Redesigning a minibinder against a bacterial luciferase family protein

The starting design is a 77-residue minibinder that lays a strand and a helix against its target, a bacterial luciferase family protein.

Target sequence: MSYQLSVLDKCPVNEGETATDALQRVAGLAQAAERWGYRRFWLAEHHNTSGLASPSPEILIAWVLAQTKHLKVGSGGVMLQHYSPYKVAENFNLLATLAPGRVDLGVGKAPGGLPLSTKALQAAQDPDKQGTFASQLQSLDSFLQHPGHPSQDEPGLRATPLPGRTADKYLLGASTDSAALASSLGWNFCLCRTSER

Starting binder: SDVIVTISRDDDGNLEITVIQGDRVSVYRFPGDDIVDPILNAYPYIRNRGVTLMIEINGKTVIIEVDDDGNLVVTVR

Here is the predicted structure of the unmutated complex.
């Protein structure tokens, strides 16, 4: 009988810990999870939250990948509304190049923080050009396509380095609309319970 | 508030998750002798809030986490 075990770590800073202590414990848990037979270890994204030490999962993914051997490590998930889809694709293509077959790209719709951090993160964006979440996800998917499928709008623009195997792609959500969006792009859908209704 | 969750090995060696919420008791059993110890090993980290465990087995997904009030919450789909 097959099964899969996964961890999502929000990188909490426990009472009496420093953020450094918390991040070392996160790396230790990832190593332990690998020894215990876990398949996946995902890092969340939160901003301006003193009790959580994970604002940039792509950086922490690299940190954990370097200290593990076979564990799949990923984001649970990138808060795409804050970033250029091109930059997200660059980061995850780089991770997939560093650690082939070991990278998951989880993407979420939420802001990962209160309005103050959202305002700071989006301060340089033109709100008239932001688009919908669906259009942002479609753009990200286009940049992640296997080599030989450049963006239709920018045929010379690629998210280098181009890996031999791209990150596995997950949309995190709770609605049938999100599940349908994931299906339309060939993304995996992860129904993660992040809060009670 | 009054949710009690136990994660243990049953008499047959299978994974057993018991959720008690008020007067309601739900028991979920999953075959797999080799899955039980990894889940029990992870449990102390889940109790520290901010770490979520996801178990995919027999076509079901079980999510185990601690909410903001310190209550263990189990979701099965």
């Amino acid at each position: 009988m097959s099964y899969q075990l996964s961890v999502l770590d929000k990188c909490p800073v426990n009472e009496g810990e420093t953020a450094t202590d918390a991040l070392q414990r996160v790396a230790g848990l990832a190593q332990a999870a690998e020894r215990w037979g876990y398949r996946r270890f995902w890092l969340a994204e939160h901003h301006n939250t003193s009790g959580l030490a994970s604002p940039s999962p792509e950086i922490l993914i690299a940190w954990v990948l370097a200290q593990t051997k076979h564990l799949k490590v990923g984001s649970g998930g990138v808060m795409l509304q804050h970033y250029s889809p091109y930059k997200v694709a660059e980061n995850f293509n780089l991770l997939a190049t560093l650690a082939p077959g070991r990278v998951d790209l989880g993407v979420g719709k939420a802001p990962g923080g209160l309005p103050l951090s959202t305002k700071a993160l989006q301060a340089a964006q033109d709100p008239d050009k932001q688009g919908t979440f669906a259009s942002q996800l479609q753009s990200l998917d286009s940049f992640l396509q296997h080599p030989g499928h450049p963006s239709q709008d920018e045929p010379g623009l690629r998210a280098t380095p181009l890996p031999g195997r791209t990150a596995d792609k997950y949309l995190l959500g709770a609605s049938t609309d999100s599940a349908a969006l994931a299906s339309s792009l060939g993304w995996n859908f992860c129904l993660c319970r992040t809060s009670e209704r | 508030s009054d949710v009690i969750v136990t994660i243990s090995r049953d008499d047959d060696g299978n994974l057993e998750i018991t959720v008690i919420q008020g007067d309601r008791v739900s028991v979920y059993r999953f075959p797999g002798d080799d899955i039980v110890d990894p889940i029990l090993n992870a449990y102390p980290y889940i109790r520290n809030r901010g770490v979520t465990l996801m178990i995919e087995i027999n076509g079901k997904t079980v999510i185990i986490e601690v909410d903001d009030d310190g209550n263990l919450v189990v979701t099965v789909r």

Along the binder's fourth strand and the preceding loop, G50, T52, M54 and E56 form backbone hydrogen bonds with target K10, L8, S6 and Q4. Alongside, the binder's first helix covers target Y3, L5, L29 and W36. All structures and effects of sequence changes here come from computed predictions, not measurements. Each variant is made from the best design so far, called the baseline.

Q: Would D34→M, G50→Y, T52→F and I63→V be a step backward for this binder?

A: Yes, predicted binding worsens greatly. Binder G50 and T52 pair with the target's backbone in the baseline, but the variant has no reliable placement. Losing a flexible glycine while adding bulky rings may disrupt that pairing, though no replacement is tested alone.

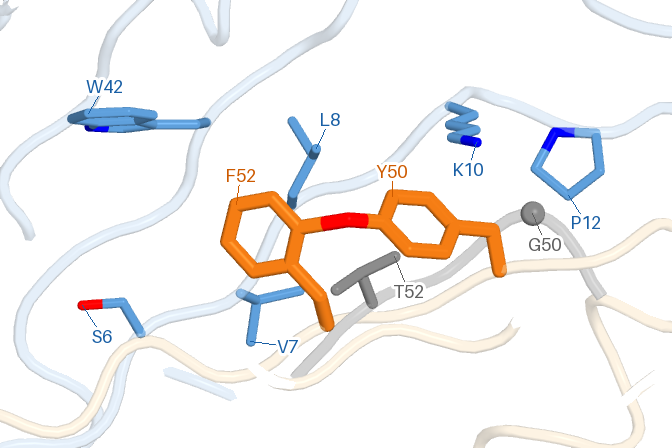
G50→Y and T52→F near target L8, K10 and P12, with old side chains gray, new ones orange and target residues blue. These views use one predicted model apiece and draw its polar contacts as dashes; the text goes by what most predictions agree on, which may be fewer bonds.

Q: Will I35→L, P38→K and V74→A let the binder engage the target more strongly?

A: No, about as strongly in the prediction, so the baseline stays. On the binder helix, L35 still rests on target Y3 and L5, and K38 adds a hydrogen bond and packing with target Y3. Binder D34 and I39 lose their packing, perhaps offsetting the gain.

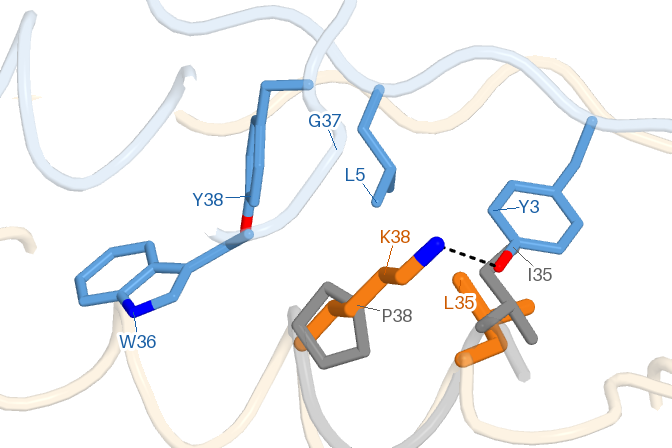
P38→K and I35→L beside target Y3, L5 and W36.

Q: Which direction does binding move with P38→F, N41→W and V51→N?

A: Sharply downward, as modelled, with no dependable bound structure. Binder P38 and N41 already lie against target W36, so large rings could crowd it, while asparagine seems a poor match for the nonpolar target L29 that V51 touches.

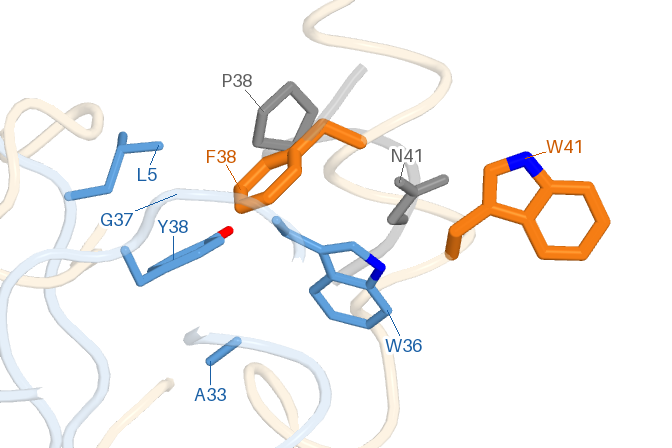
P38→F and N41→W laid onto the baseline's pose, near target L5, W36 and Y38.

Q: Is binding gained or reduced with Y45→R, L53→E and E56→R?

A: Predicted binding is greatly reduced, and the binder's position becomes uncertain. In the baseline, Y45 covers target L29 and W36, and L53 meets target Y38. Burying charges in this hydrophobic patch is probably costly.

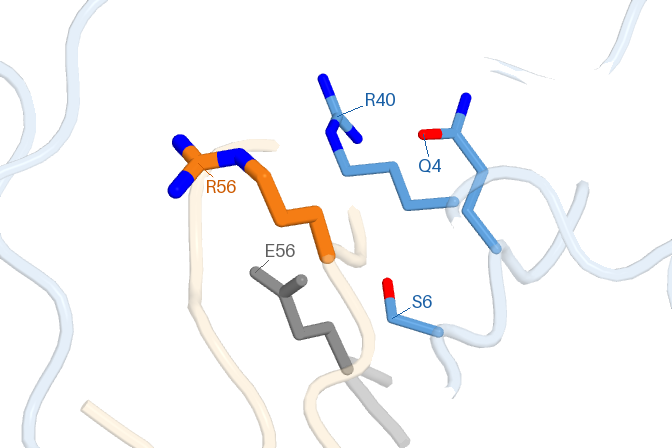
E56→R near target Q4, S6 and R40.

Q: How does binding shift, if at all, with I35→F, Y45→F and V74→Y?

A: It shifts downward in the prediction. Binder F45 keeps tyrosine's partners, and position 74 has no lasting target contact. However, F35 touches target Y3 without L5, and binder L53 loses target Y38, suggesting a looser fit.

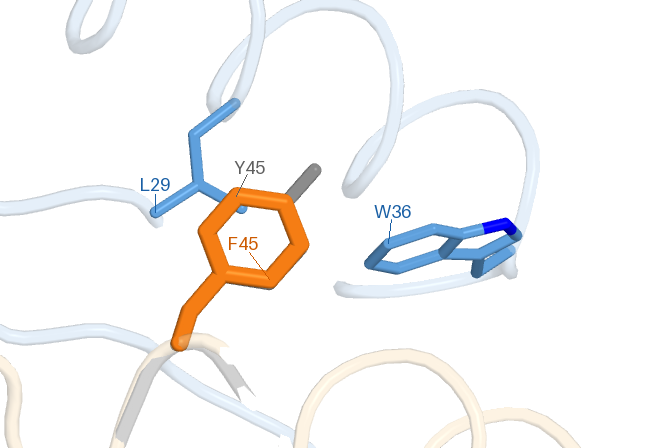
Y45→F beside target L29 and W36.

Q: Assume A42→V, V51→K and E56→S are introduced. Is binding predicted to drop?

A: Yes, steeply, and no trustworthy complex emerges. Lysine puts a charge where binder V51 meets target L29, and branched valine suits a helix less well than A42, which only grazes target W36 and Y38. Either could contribute, as could the serine in the pairing strand.

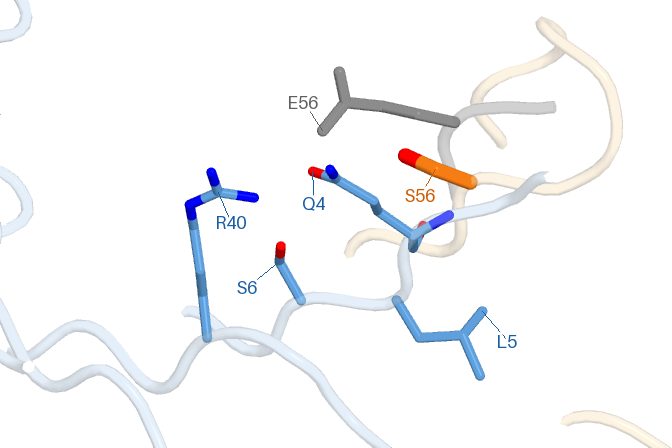
E56→S laid onto the baseline's pose, near target Q4, S6 and R40.

Q: Would D33→E, I35→L, P38→K and T52→I be a step backward?

A: No, a predicted step forward, and all four enter the baseline. Binder E33 gains a backbone hydrogen bond to target Y3, while I52 keeps its strand pairing and adds nonpolar packing against target L8. L35 and K38 repeat the contacts they make in the earlier, level variant, so E33 or I52 may supply the difference.

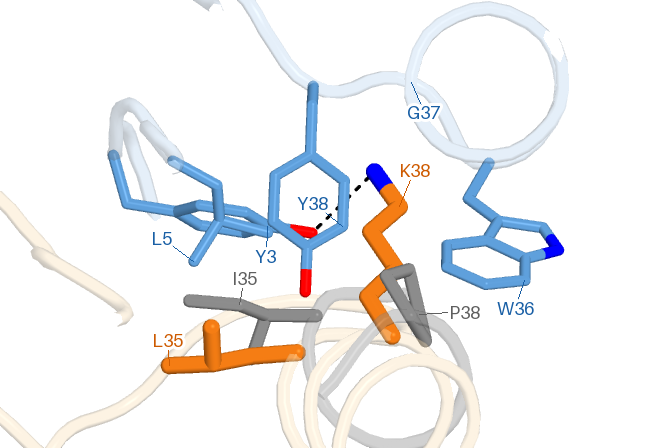
P38→K and I35→L with target Y3, L5, W36 and Y38.

Q: Will I39→V, V51→I and R77→E let the binder engage the target more strongly?

A: Yes, more strongly by prediction, and all three are carried forward. With one extra carbon, binder I51 keeps target L29 and also reaches D9 and P12. Binder E77 meets target L191, where R77 has by now lost its hold, and V39 only brushes the target. Binder L35 also gains a backbone hydrogen bond to target Y3, so the credit may be shared.

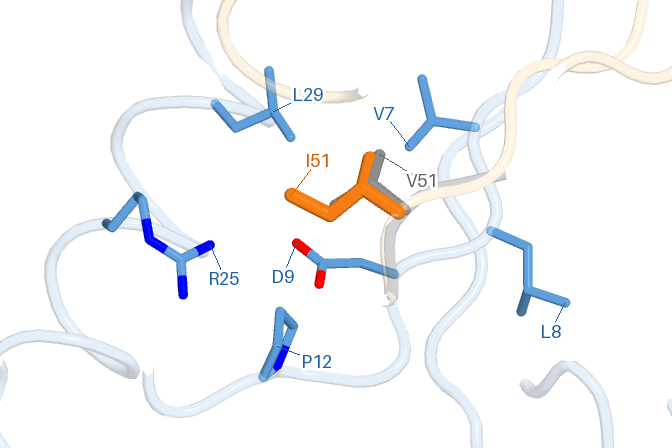
V51→I among target D9, P12 and L29.

Q: Which direction does binding move with G32→S, I52→W and N58→Y?

A: Far downward, as computed. Binder W52 keeps target L8 and adds K10, and S32 settles against target Y3. But Y58 gives up target M1, and binder E33 and L35 lose their backbone hydrogen bonds to target Y3. The added bulk may unseat that end of the interface.

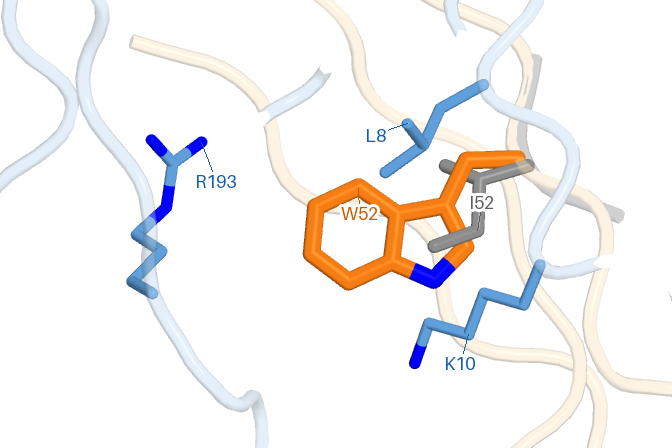
I52→W near target L8, K10 and R193.

Q: Is binding gained or reduced with L35→P, K38→N, N41→P and Y45→F?

A: Greatly reduced in the prediction, which finds no convincing placement. All four sit on the helix covering target Y3, L5 and W36. Proline lacks the backbone hydrogen that helices bond through and may distort this one, while asparagine lacks lysine's reach.

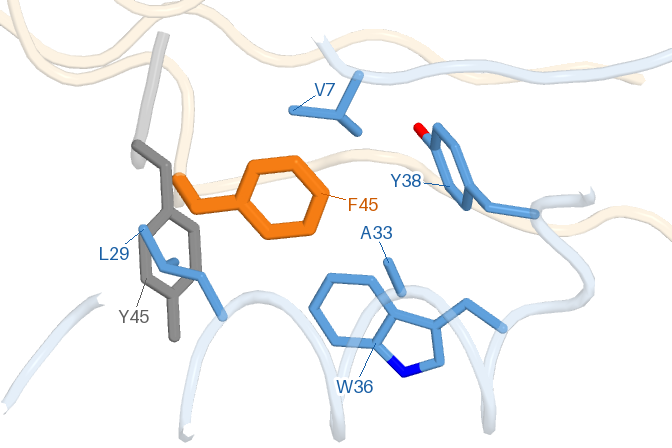
Y45→F near target L29, A33 and W36.

Q: Can you tell how binding shifts with V3→L, E33→D, L35→Y and N58→D?

A: Predicted binding shifts downward. Binder Y35 trades target L5 for M1, D33 lacks the backbone bond to target Y3, and K38 stops packing against that ring. Binder position 3 also leaves target R197. A new hydrogen bond from binder D34 to target Y3 apparently cannot compensate.

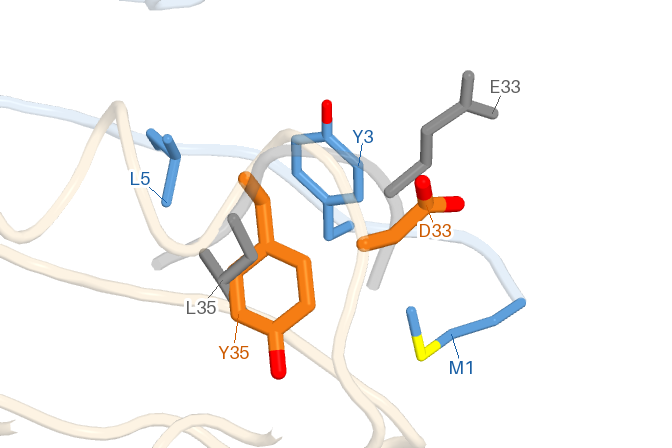
L35→Y and E33→D beside target M1, Y3 and L5.

Q: Assume P31→S, A42→M and N48→L are introduced. Is binding predicted to drop?

A: No, it is predicted to rise, and this variant becomes the baseline. Where binder A42 hardly reaches the target, the long, flexible M42 nestles among target V7, L29, A33, W36 and Y38. Filling this hydrophobic pocket is a likely reason, although binder L48 also adds target R25 to its contact with N14. Binder S31 makes no lasting contact.

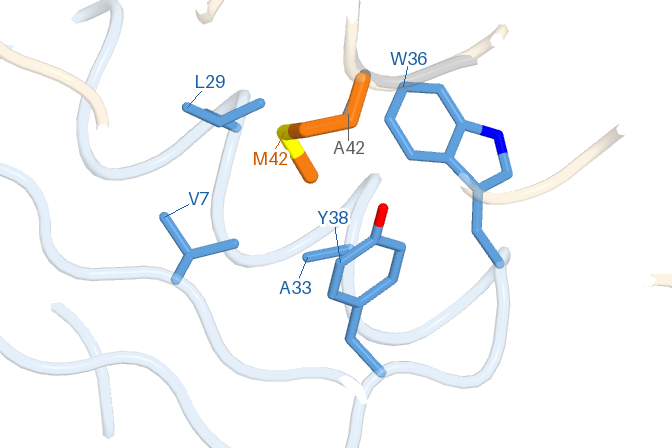
A42→M among target V7, L29, A33, W36 and Y38.

Q: Would R9→E, N41→L and I57→V be a step backward?

A: No, the prediction is more like standing still, and the baseline is kept. Binder L41 and V57 touch target W36 and Y3 respectively, like the residues they replace, and position 9 stays out of the interface.

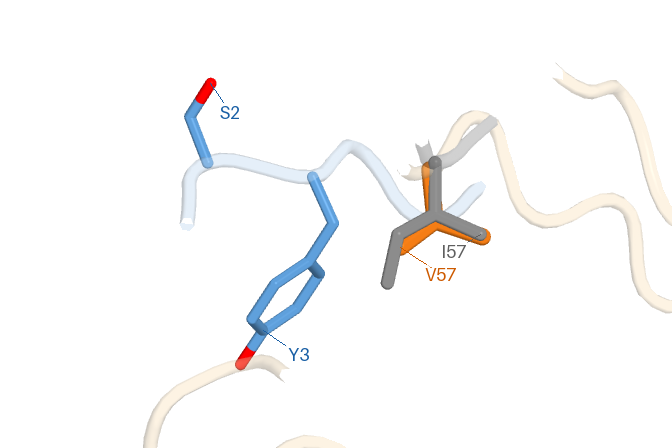
I57→V beside target S2 and Y3.

Q: Will I4→K, M54→I and V74→A let the binder engage the target more strongly?

A: No, about as strongly, as modelled, so none is adopted. Binder I54 adds packing against target S6 and keeps the backbone bond to it, which either side chain can evidently support. Binder positions 4 and 74 have no consistent target partner.

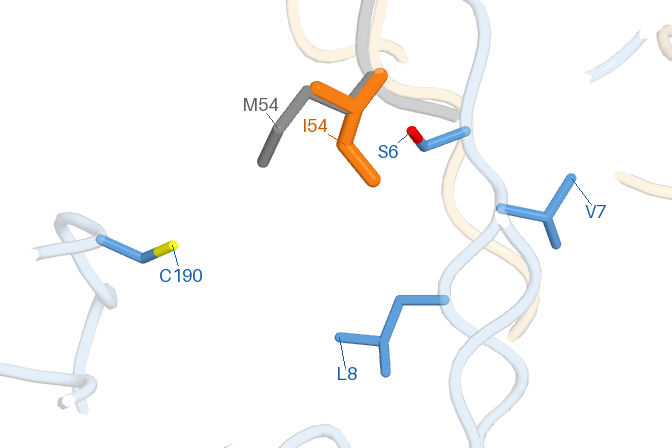
M54→I near target S6, L8 and C190.

Q: Which direction does binding move with L35→F, I51→V and L53→I?

A: Steeply downward in the prediction. Binder V51 gives up target D9 and P12, and I53 only skims target Y38. Binder E33 loses its bond to target Y3, and L48 leaves target N14. Although F35 touches both target Y3 and L5, modest changes in length and branching together seem to spoil the fit.

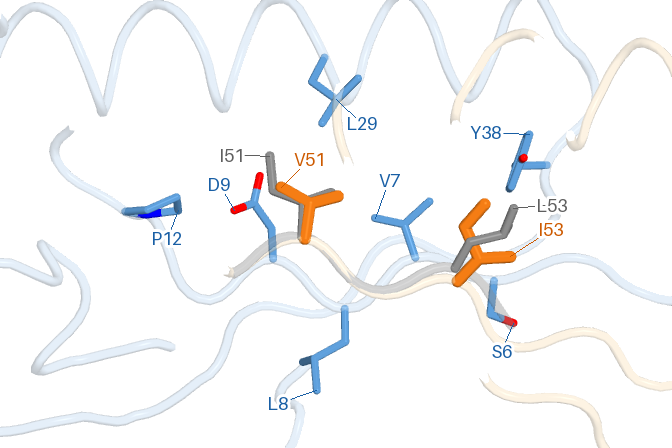
I51→V and L53→I near target D9, P12, L29 and Y38.

The best design is the last baseline, predicted to bind far better than the start, with a confidently modelled interface. It carries P31→S, D33→E, I35→L, P38→K, I39→V, A42→M, N48→L, V51→I, T52→I and R77→E.

Final binder: SDVIVTISRDDDGNLEITVIQGDRVSVYRFSGEDLVDKVLNMYPYIRLRGIILMIEINGKTVIIEVDDDGNLVVTVE

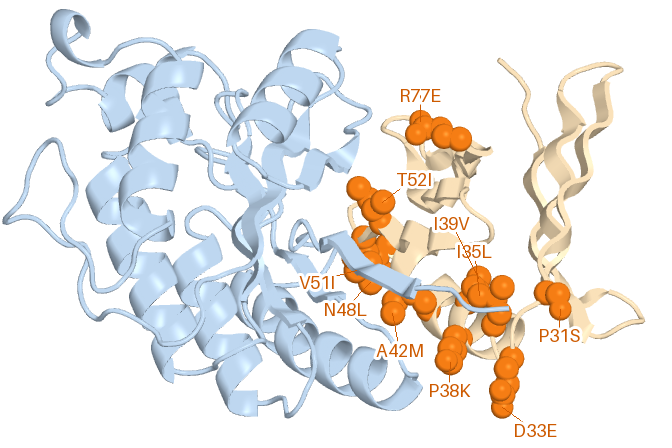
The final complex, with the target pale blue, the binder pale orange and side chains that differ from the start as orange spheres.

Against this target, the predictions favor backbone pairing through binder positions 50, 52, 54 and 56, backed by closely fitted nonpolar side chains: isoleucine at 51 for target P12 and L29, isoleucine at 52 for target L8, and leucine at 53 for target Y38. On the binder helix, they favor methionine at 42 in the hydrophobic pocket, tyrosine at 45 over target L29 and W36, and leucine at 48. Binder E33, L35 and K38 hold target Y3 through hydrogen bonds and packing.

The predictions disfavor variants with polar or charged residues at binder positions 51 and 53, arginine at 45, aromatic rings at 35 or 52, or new prolines in the helix. Because the replacements come in groups, each of these preferences is an inference.